Reshaping a minibinder interface against riboflavin kinase

This site on bacterial riboflavin kinase sets a hydrophobic helical patch beside loops carrying both acidic and basic side chains. A binder has to cover the greasy surface while offering suitable partners to the charges next to it. Here a 79-residue minibinder is altered by swapping side chains, and each mutant is compared with the baseline, the best design so far. All structures and changes in binding described here are computed, not measured.

Target sequence: MSELLTGKVQAGFGKASHWLNLFNVAYSEKLGISVFPGSLNIALDQVFDWFDARYEAHRIWFGREEYCGERDILLLPCELVSLDHRRAFLWTPTTAARDRRDPWVVEVVSDVNLRDQFGLQDGDVVEIRVSTSGIQR

Starting binder: GLSPENQAALAALTPSERQAFNQMRAKEVTETLRERRAAAAASGNPMTERELDQIDPEDILSDEEFRALMEEFRRQQRQ

Predicted structure:
């Protein structure tokens, strides 16, 4: 099962970019891809709840002890349907996910510079497919 | 942000060297940040989650600290 999210490319660099640069080896090993040290901000057309029960089996927990860092990170694997079905991951510090001020914005991490690869401009529509599981009773 | 001189020093590294240097930087940045958080907590003013979310790792090491780390990296590469 999956959920389709729709959003628009948001201006600016994602907050993850410099951290992905510094911890690039650890992220690449954890995610099984060669992580591009940059993230893309997508302003979704709906509220996104990282802790929705449907995502539980798909959450990737990257604890600070695993990469010798200072913050616990939460990721969700996804597919960028409108961008040639590119494999990607949604990224957030776990605490930021719990303290949601802009629950419409997600950061996307991939193995390429998504803006350059796909010629993206601010405001361009992106469709993101996130895997979901049925809720057990 | 990094000074122009430090940006140039990074740009002069090969991609493989830059990746290795950034592993050293990541360790130093993490240790420095951990020390600042401990000091803030000890003074009764622990860093909030919002403050942590706003930190840019390129601002953690001073220009002098960055240069010292680059010199150490270059020394290790010569061995």
């Amino acid at each position: 099962m999956s959920e389709l999210l729709t959003g628009k490319v948001q201006a600016g660099f994602g907050k993850a970019s410099h951290w992905l640069n510094l911890f690039n080896v650890a992220y690449s090993e954890k995610l099984g891809i060669s992580v591009f040290p940059g993230s893309l901000n997508i302003a979704l057309d709906q509220v996104f709840d990282w802790f929705d029960a449907r995502y539980e089996a798909h959450r990737i927990w990257f604890g600070r002890e695993e990469y010798c860092g200072e913050r616990d990170i939460l990721l969700l694997p996804c597919e960028l349907v409108s961008l040639d079905h590119r494999r990607a991951f949604l990224w957030t510090p776990t605490t930021a996910a719990r303290d949601r001020r802009d629950p419409w914005v997600v950061e996307v991490v991939s193995d390429v510079n998504l803006r350059d690869q796909f010629g993206l401009q601010d405001g361009d529509v992106v469709e993101i497919r996130v895997s979901t599981s049925g809720i057990q009773r | 942000g990094l000074s122009p001189e430090n940006q140039a020093a990074l740009a002069a590294l090969t991609p493989s060297e830059r990746q290795a240097f950034n592993q050293m930087r990541a360790k130093e940045v993490t240790e420095t940040l951990r020390e600042r958080r401990a000091a803030a907590a000890a003074s009764g003013n622990p860093m909030t989650e919002r403050e942590l979310d706003q930190i840019d790792p390129e601002d953690i090491l001073s220009d002098e600290e960055f240069r010292a780390l680059m010199e150490e990296f270059r020394r290790q590469q010569r061995q």

At the start, the binder's helix 2 runs across target residues W19, L22, F23 and V25 and on to the target's C68 to E70 loop. Helix 3 faces target R71, T95 and R101, and the binder loop that follows rests against target H18, W19 and L22.

The first mutant, D53E+E58K, is predicted to bind far more weakly. In the baseline, D53 in helix 3 forms a salt bridge with target R71, and E58 in the binder loop lies against target H18. The mutant cannot be placed reliably, so the longer acid, the reversed charge or both could be responsible.

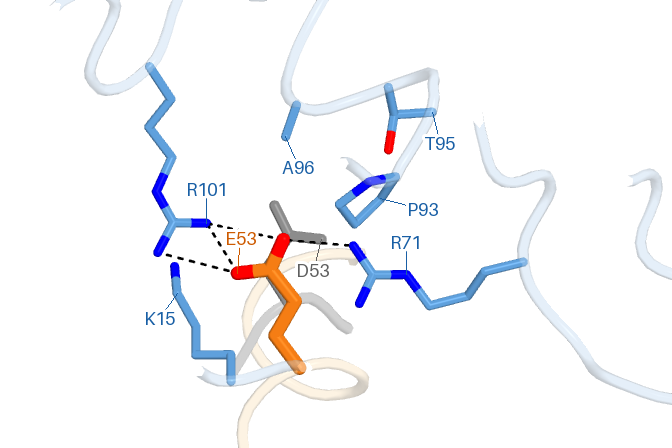
D53E, with the old side chain in gray, the new one in orange, and target residues including R71, T95 and R101 in blue. The close-ups each come from a single predicted structure, whose polar contacts are dashed; the text goes by what most predictions agree on, which may be fewer bonds.

E49Q, in helix 3, underperforms in silico by a wide margin. The glutamate touches and hydrogen-bonds to target T95, while the glutamine version has no dependable binding mode. Glutamine is similar in size and can still hydrogen-bond, which suggests that the negative charge matters here.

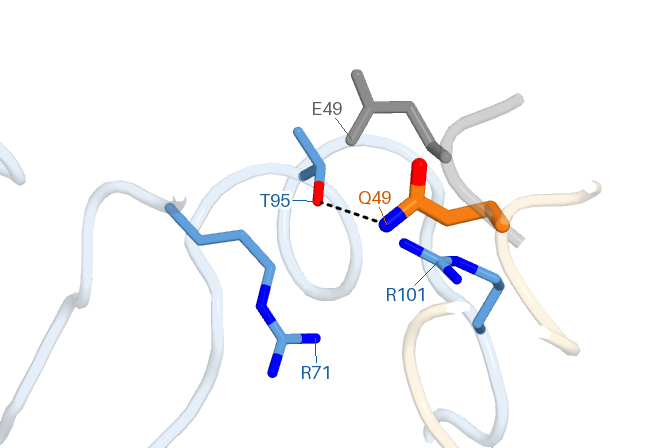
E49Q beside target R71, T95 and R101.

With R37Y+R50Q, predicted binding is sharply reduced. Binder R37 pairs with the charge of target E70 and hydrogen-bonds to its backbone, though it also lies near target R64. Binder R50 rests against target R101. Any relief of like-charge repulsion apparently fails to repay what is lost, and the mutant's placement is uncertain.

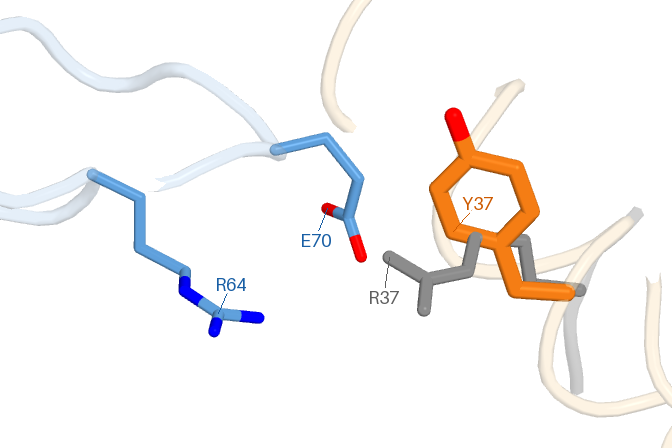
R37Y with target R64 and E70.

Q19E+R25E is predicted to bind much more weakly. These helix 2 positions originally lean on target V25 and L22, respectively. Carboxylates may be poor neighbours for such hydrophobic side chains, but there is no trustworthy model of the new contacts to check this against.

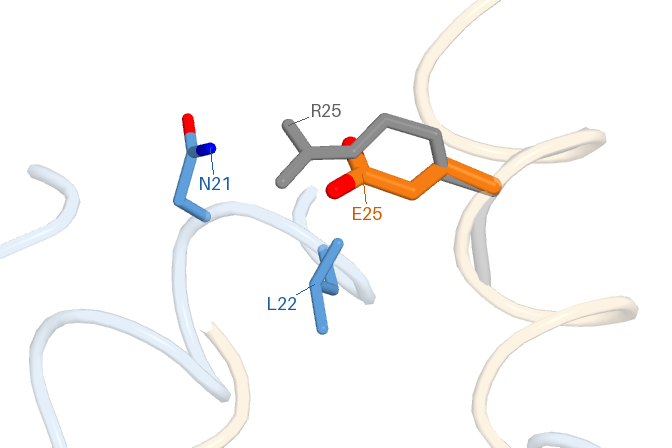
R25E near target N21 and L22.

R25A+Q76E strongly underperforms in silico. Alanine removes most of the side chain that meets target L22, whereas binder Q76, in helix 4, has no lasting contact to lose. That makes R25A the likelier cause, but the swaps are not separated and the complex is left ill-defined.

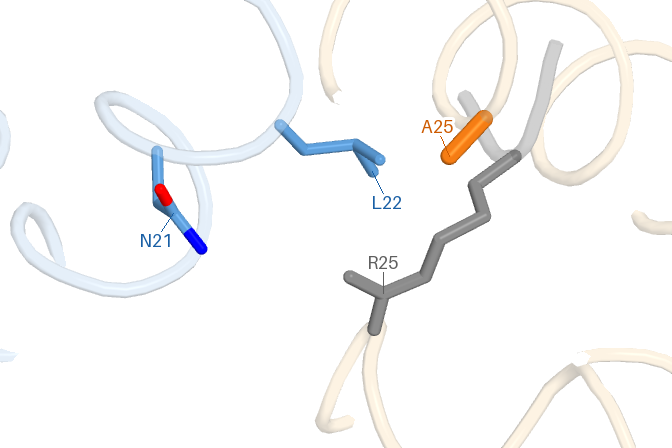
R25A alongside target N21 and L22.

For R25K+R34F, predicted binding is greatly reduced. Lysine keeps the charge beside target L22, but phenylalanine cannot reproduce binder R34's salt bridge to target E70 or its hydrogen bond to the target's G69 backbone. Losing these polar links could explain why no convincing arrangement emerges.

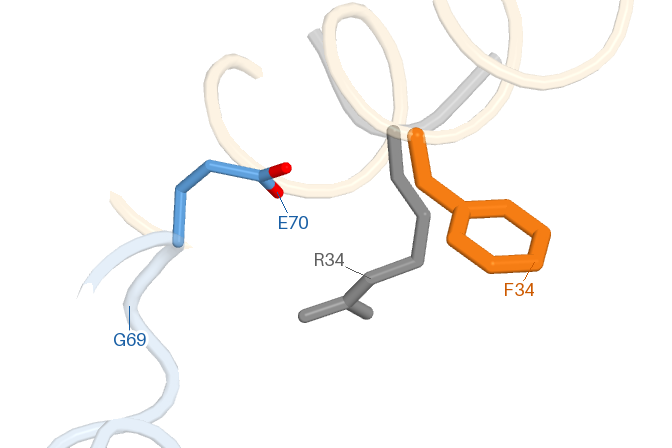
R34F with target G69 and E70.

A26G+R74L is predicted to bind more tightly and becomes the baseline. In helix 2, A26 sits against target L22 and F23, which glycine only grazes. Position 74, in helix 4, makes no steady contact before or after. These contacts do not explain the gain, and neither swap can be credited alone. In this new baseline, binder E49 forms a salt bridge with target R71, and binder D53 with target R71 and R101.

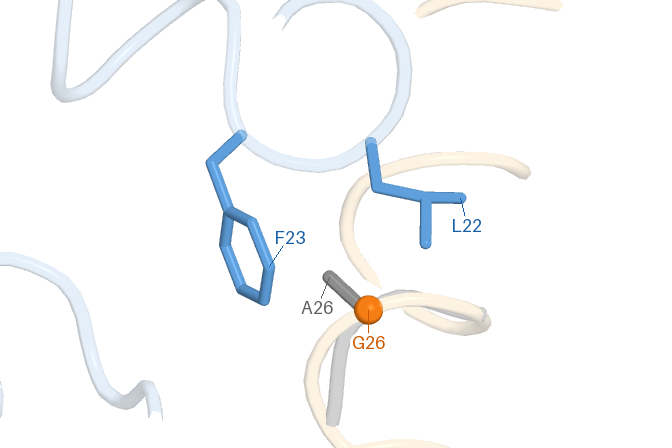
A26G next to target L22 and F23.

L33Y+E49D falls far behind that baseline in silico. Binder L33 lies against target E70, and binder E49 reaches target R71 and T95. Tyrosine may be too bulky, or aspartate too short despite keeping the charge; the mutant's position is too uncertain to tell.

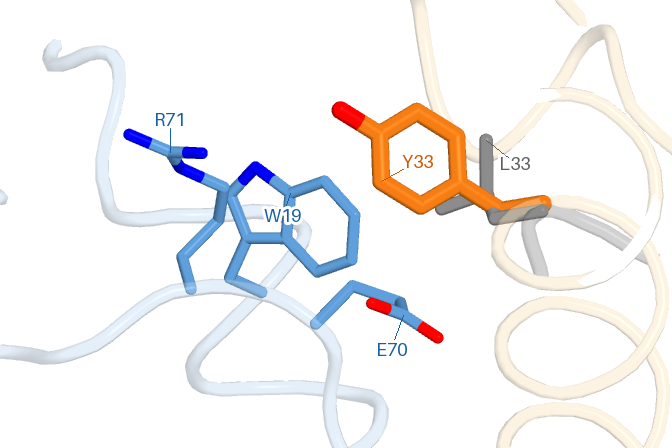
L33Y laid onto the earlier design's pose, with target W19, E70 and R71.

T30V+E49A is predicted to bind far more weakly. Valine lacks threonine's hydroxyl and loses the hydrogen bond to the target's C68 backbone, touching target F23 and G69 instead. Alanine gives up the salt bridge to target R71 and only brushes target T95 and R101. A new hydrogen bond from binder Q19 to target N24 does not appear to compensate.

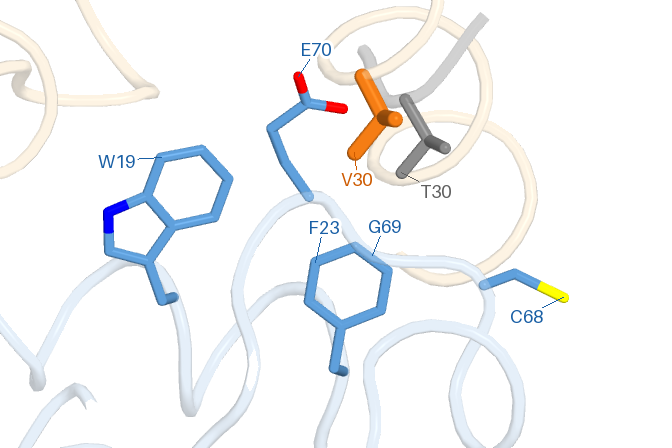
T30V among target F23, C68, G69 and E70.

With V29H, in helix 2, predicted binding is strongly reduced. Valine nestles against target W19, whereas histidine contacts target L22, and binder D56 loses its hydrogen bond to target H18. The larger, more polar ring probably fits this hydrophobic spot poorly and disturbs the binder loop as well.

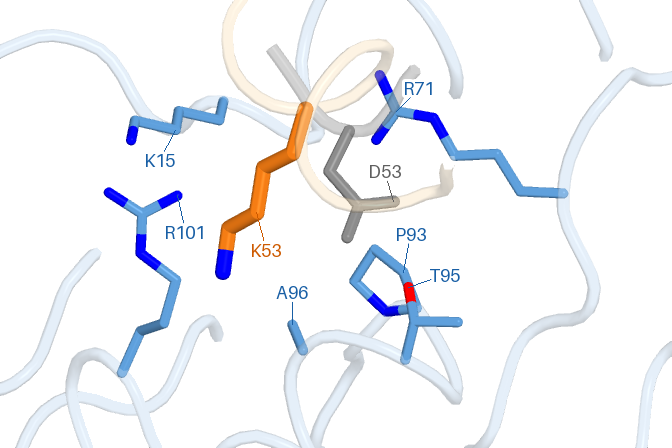
D53K with target residues including R71, P93, T95 and R101.



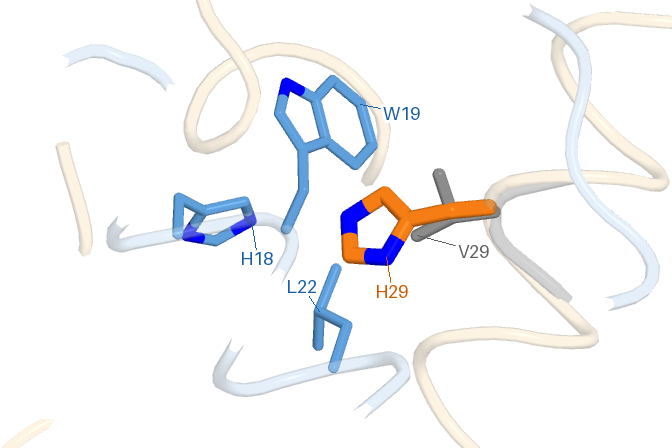
V29H with target H18, W19 and L22.

R37G+D53K, made on the same baseline just before V29H, underperforms heavily in silico. Glycine removes the salt bridge to target E70. Lysine puts a positive charge where binder D53 pairs with target R71 and R101, touches target P93 and hydrogen-bonds to target T95. Lost attraction and added repulsion are both plausible, and no reliable complex results.

Q19Y+R37K is predicted to bind much more weakly. Binder Q19 rests on target V25, and binder R37 pairs with target E70. Lysine keeps the charge but not arginine's reach, while tyrosine adds bulk. With the new contacts undetermined, either could be at fault.

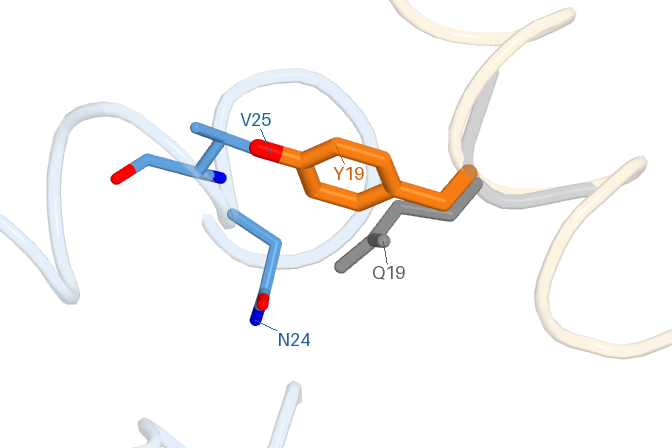
Q19Y laid onto the earlier design's pose, near target N24 and V25.

For T30H+P57M, predicted binding drops steeply. The swaps replace the threonine that hydrogen-bonds to the target's C68 backbone and the loop proline seated against target H18, W19 and L22. Histidine may crowd the target loop and methionine may loosen the binder's own, though the mutant cannot be positioned well enough to show this.

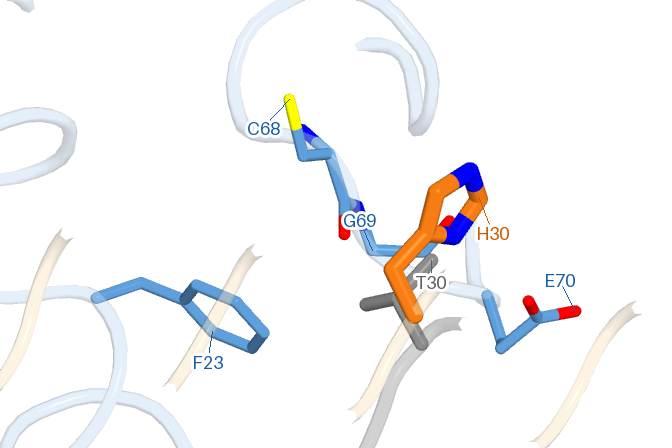
T30H with target F23, C68, G69 and E70.

K27I outperforms the baseline in silico and is carried forward. The lysine in helix 2 has no persistent target contact, while isoleucine lightly touches target C68. As the only swap, it earns the credit, perhaps by adding hydrophobic surface at the edge of the interface, although so faint a contact is a partial explanation at best.

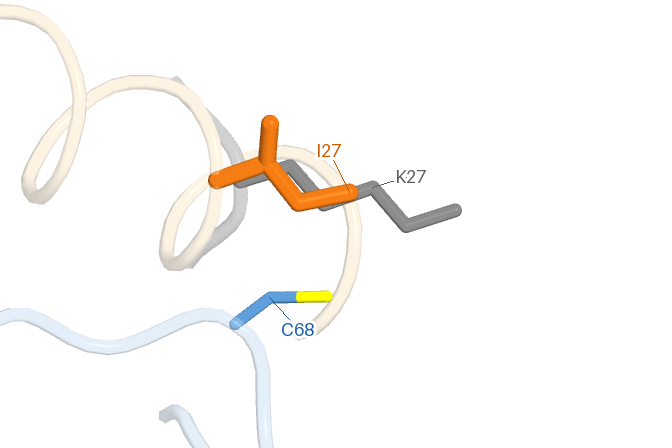
K27I beside target C68.

Q23A+R34E is predicted to bind far more weakly. Alanine trims the side chain that meets target V25, and glutamate places a negative charge where binder R34 pairs with target E70. Repulsion there is a reasonable guess, but no clear binding mode is available to confirm it.

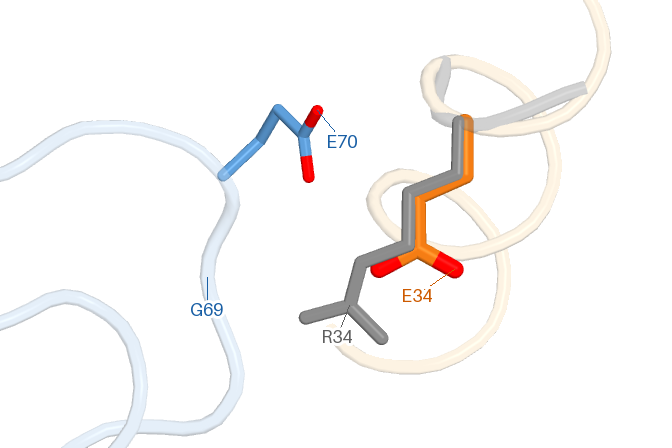
R34E laid onto the earlier design's pose, with target G69 and E70.

With R37M+P57W, predicted binding is greatly reduced. Methionine cannot keep the salt bridge to target E70, and tryptophan brings a large ring to proline's place against target H18, W19 and L22. Lost charge pairing, crowding or both may account for the poorly defined complex.

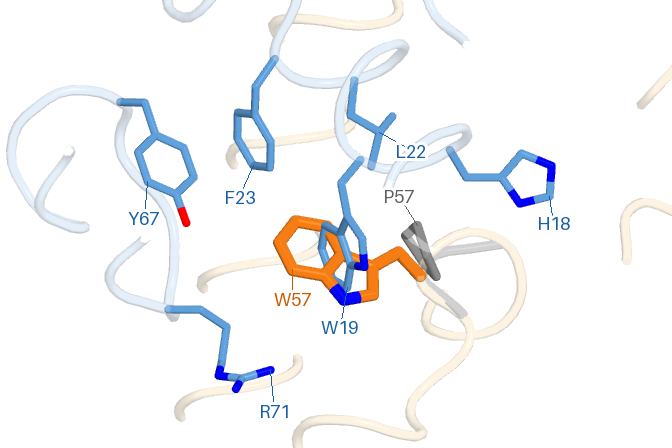
P57W laid onto the earlier design's pose, with target residues including H18, W19 and L22.

G26F+L33Y underperforms in silico by a large margin. Binder G26 skims target L22, F23 and C68, and binder L33 lies on target E70. The mutant has no credible placement, possibly because this face of helix 2 lacks room for aromatic rings. That would fit the earlier L33Y mutant too.

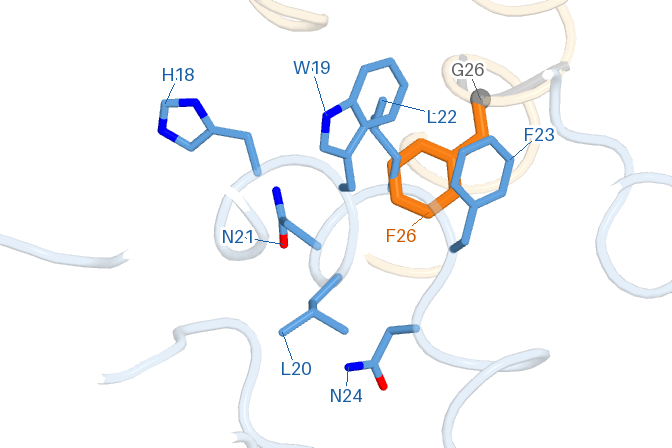
G26F laid onto the earlier design's pose, with target residues including W19, L22 and F23.

Q23L+Q54M is predicted to bind more tightly, and both swaps are kept. Leucine gives up glutamine's contact with target V25, while position 54 in helix 3 only grazes target K15 either way. Elsewhere, binder I27 settles against target C68, binder T30 reaches target E70, and the backbone of binder I55 gains a hydrogen bond to target W19, while binder P57 leaves target L22. The gain may come from this reseating, with neither swap's share known.

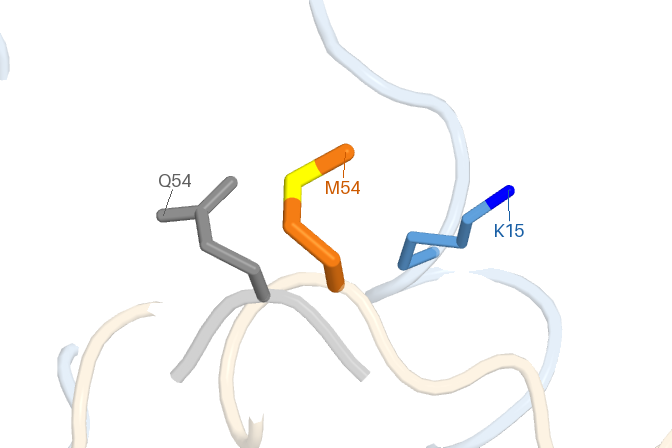
Q54M near target K15.

The best design overall is therefore Q23L+A26G+K27I+Q54M+R74L. It far outperforms the start in silico, and its interface is modelled with confidence.

Final binder: GLSPENQAALAALTPSERQAFNLMRGIEVTETLRERRAAAAASGNPMTERELDMIDPEDILSDEEFRALMEEFLRQQRQ

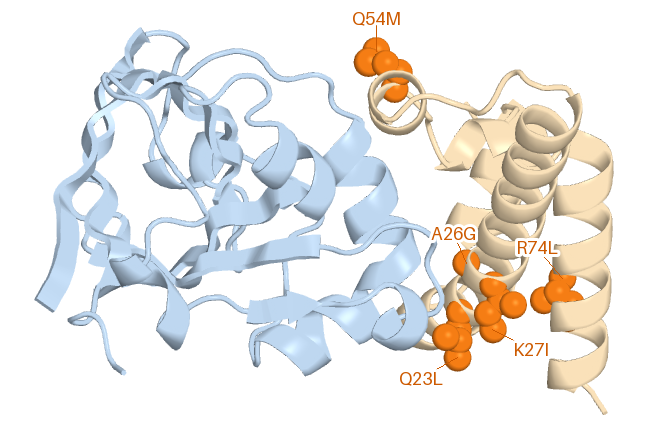
The whole final complex, with the target in pale blue, the binder in pale orange and the side chains that differ from the start as orange spheres.

Against this target, the predictions favor a binder that matches each charged patch: arginines at binder positions 34 and 37 for target E70, glutamate at 49 for target R71 and T95, and aspartate at 53 for target R71 and R101. They also favor threonine at 30 for the target's C68 backbone, leucine at 33 against target E70, and compact nonpolar residues, binder V29 and P57, around target W19. Single swaps support binder E49, V29 and I27 directly; the other preferences are inferred from contacts and paired swaps.

The predicted gains come from mutants that leave those anchors intact and place hydrophobic residues at the margins, notably isoleucine at binder position 27 beside target C68, with glycine accepted at 26. The predictions argue against neutralizing or reversing the paired charges, assuming that a same-charge replacement is harmless, and putting bulky rings on the binder's closely fitted face.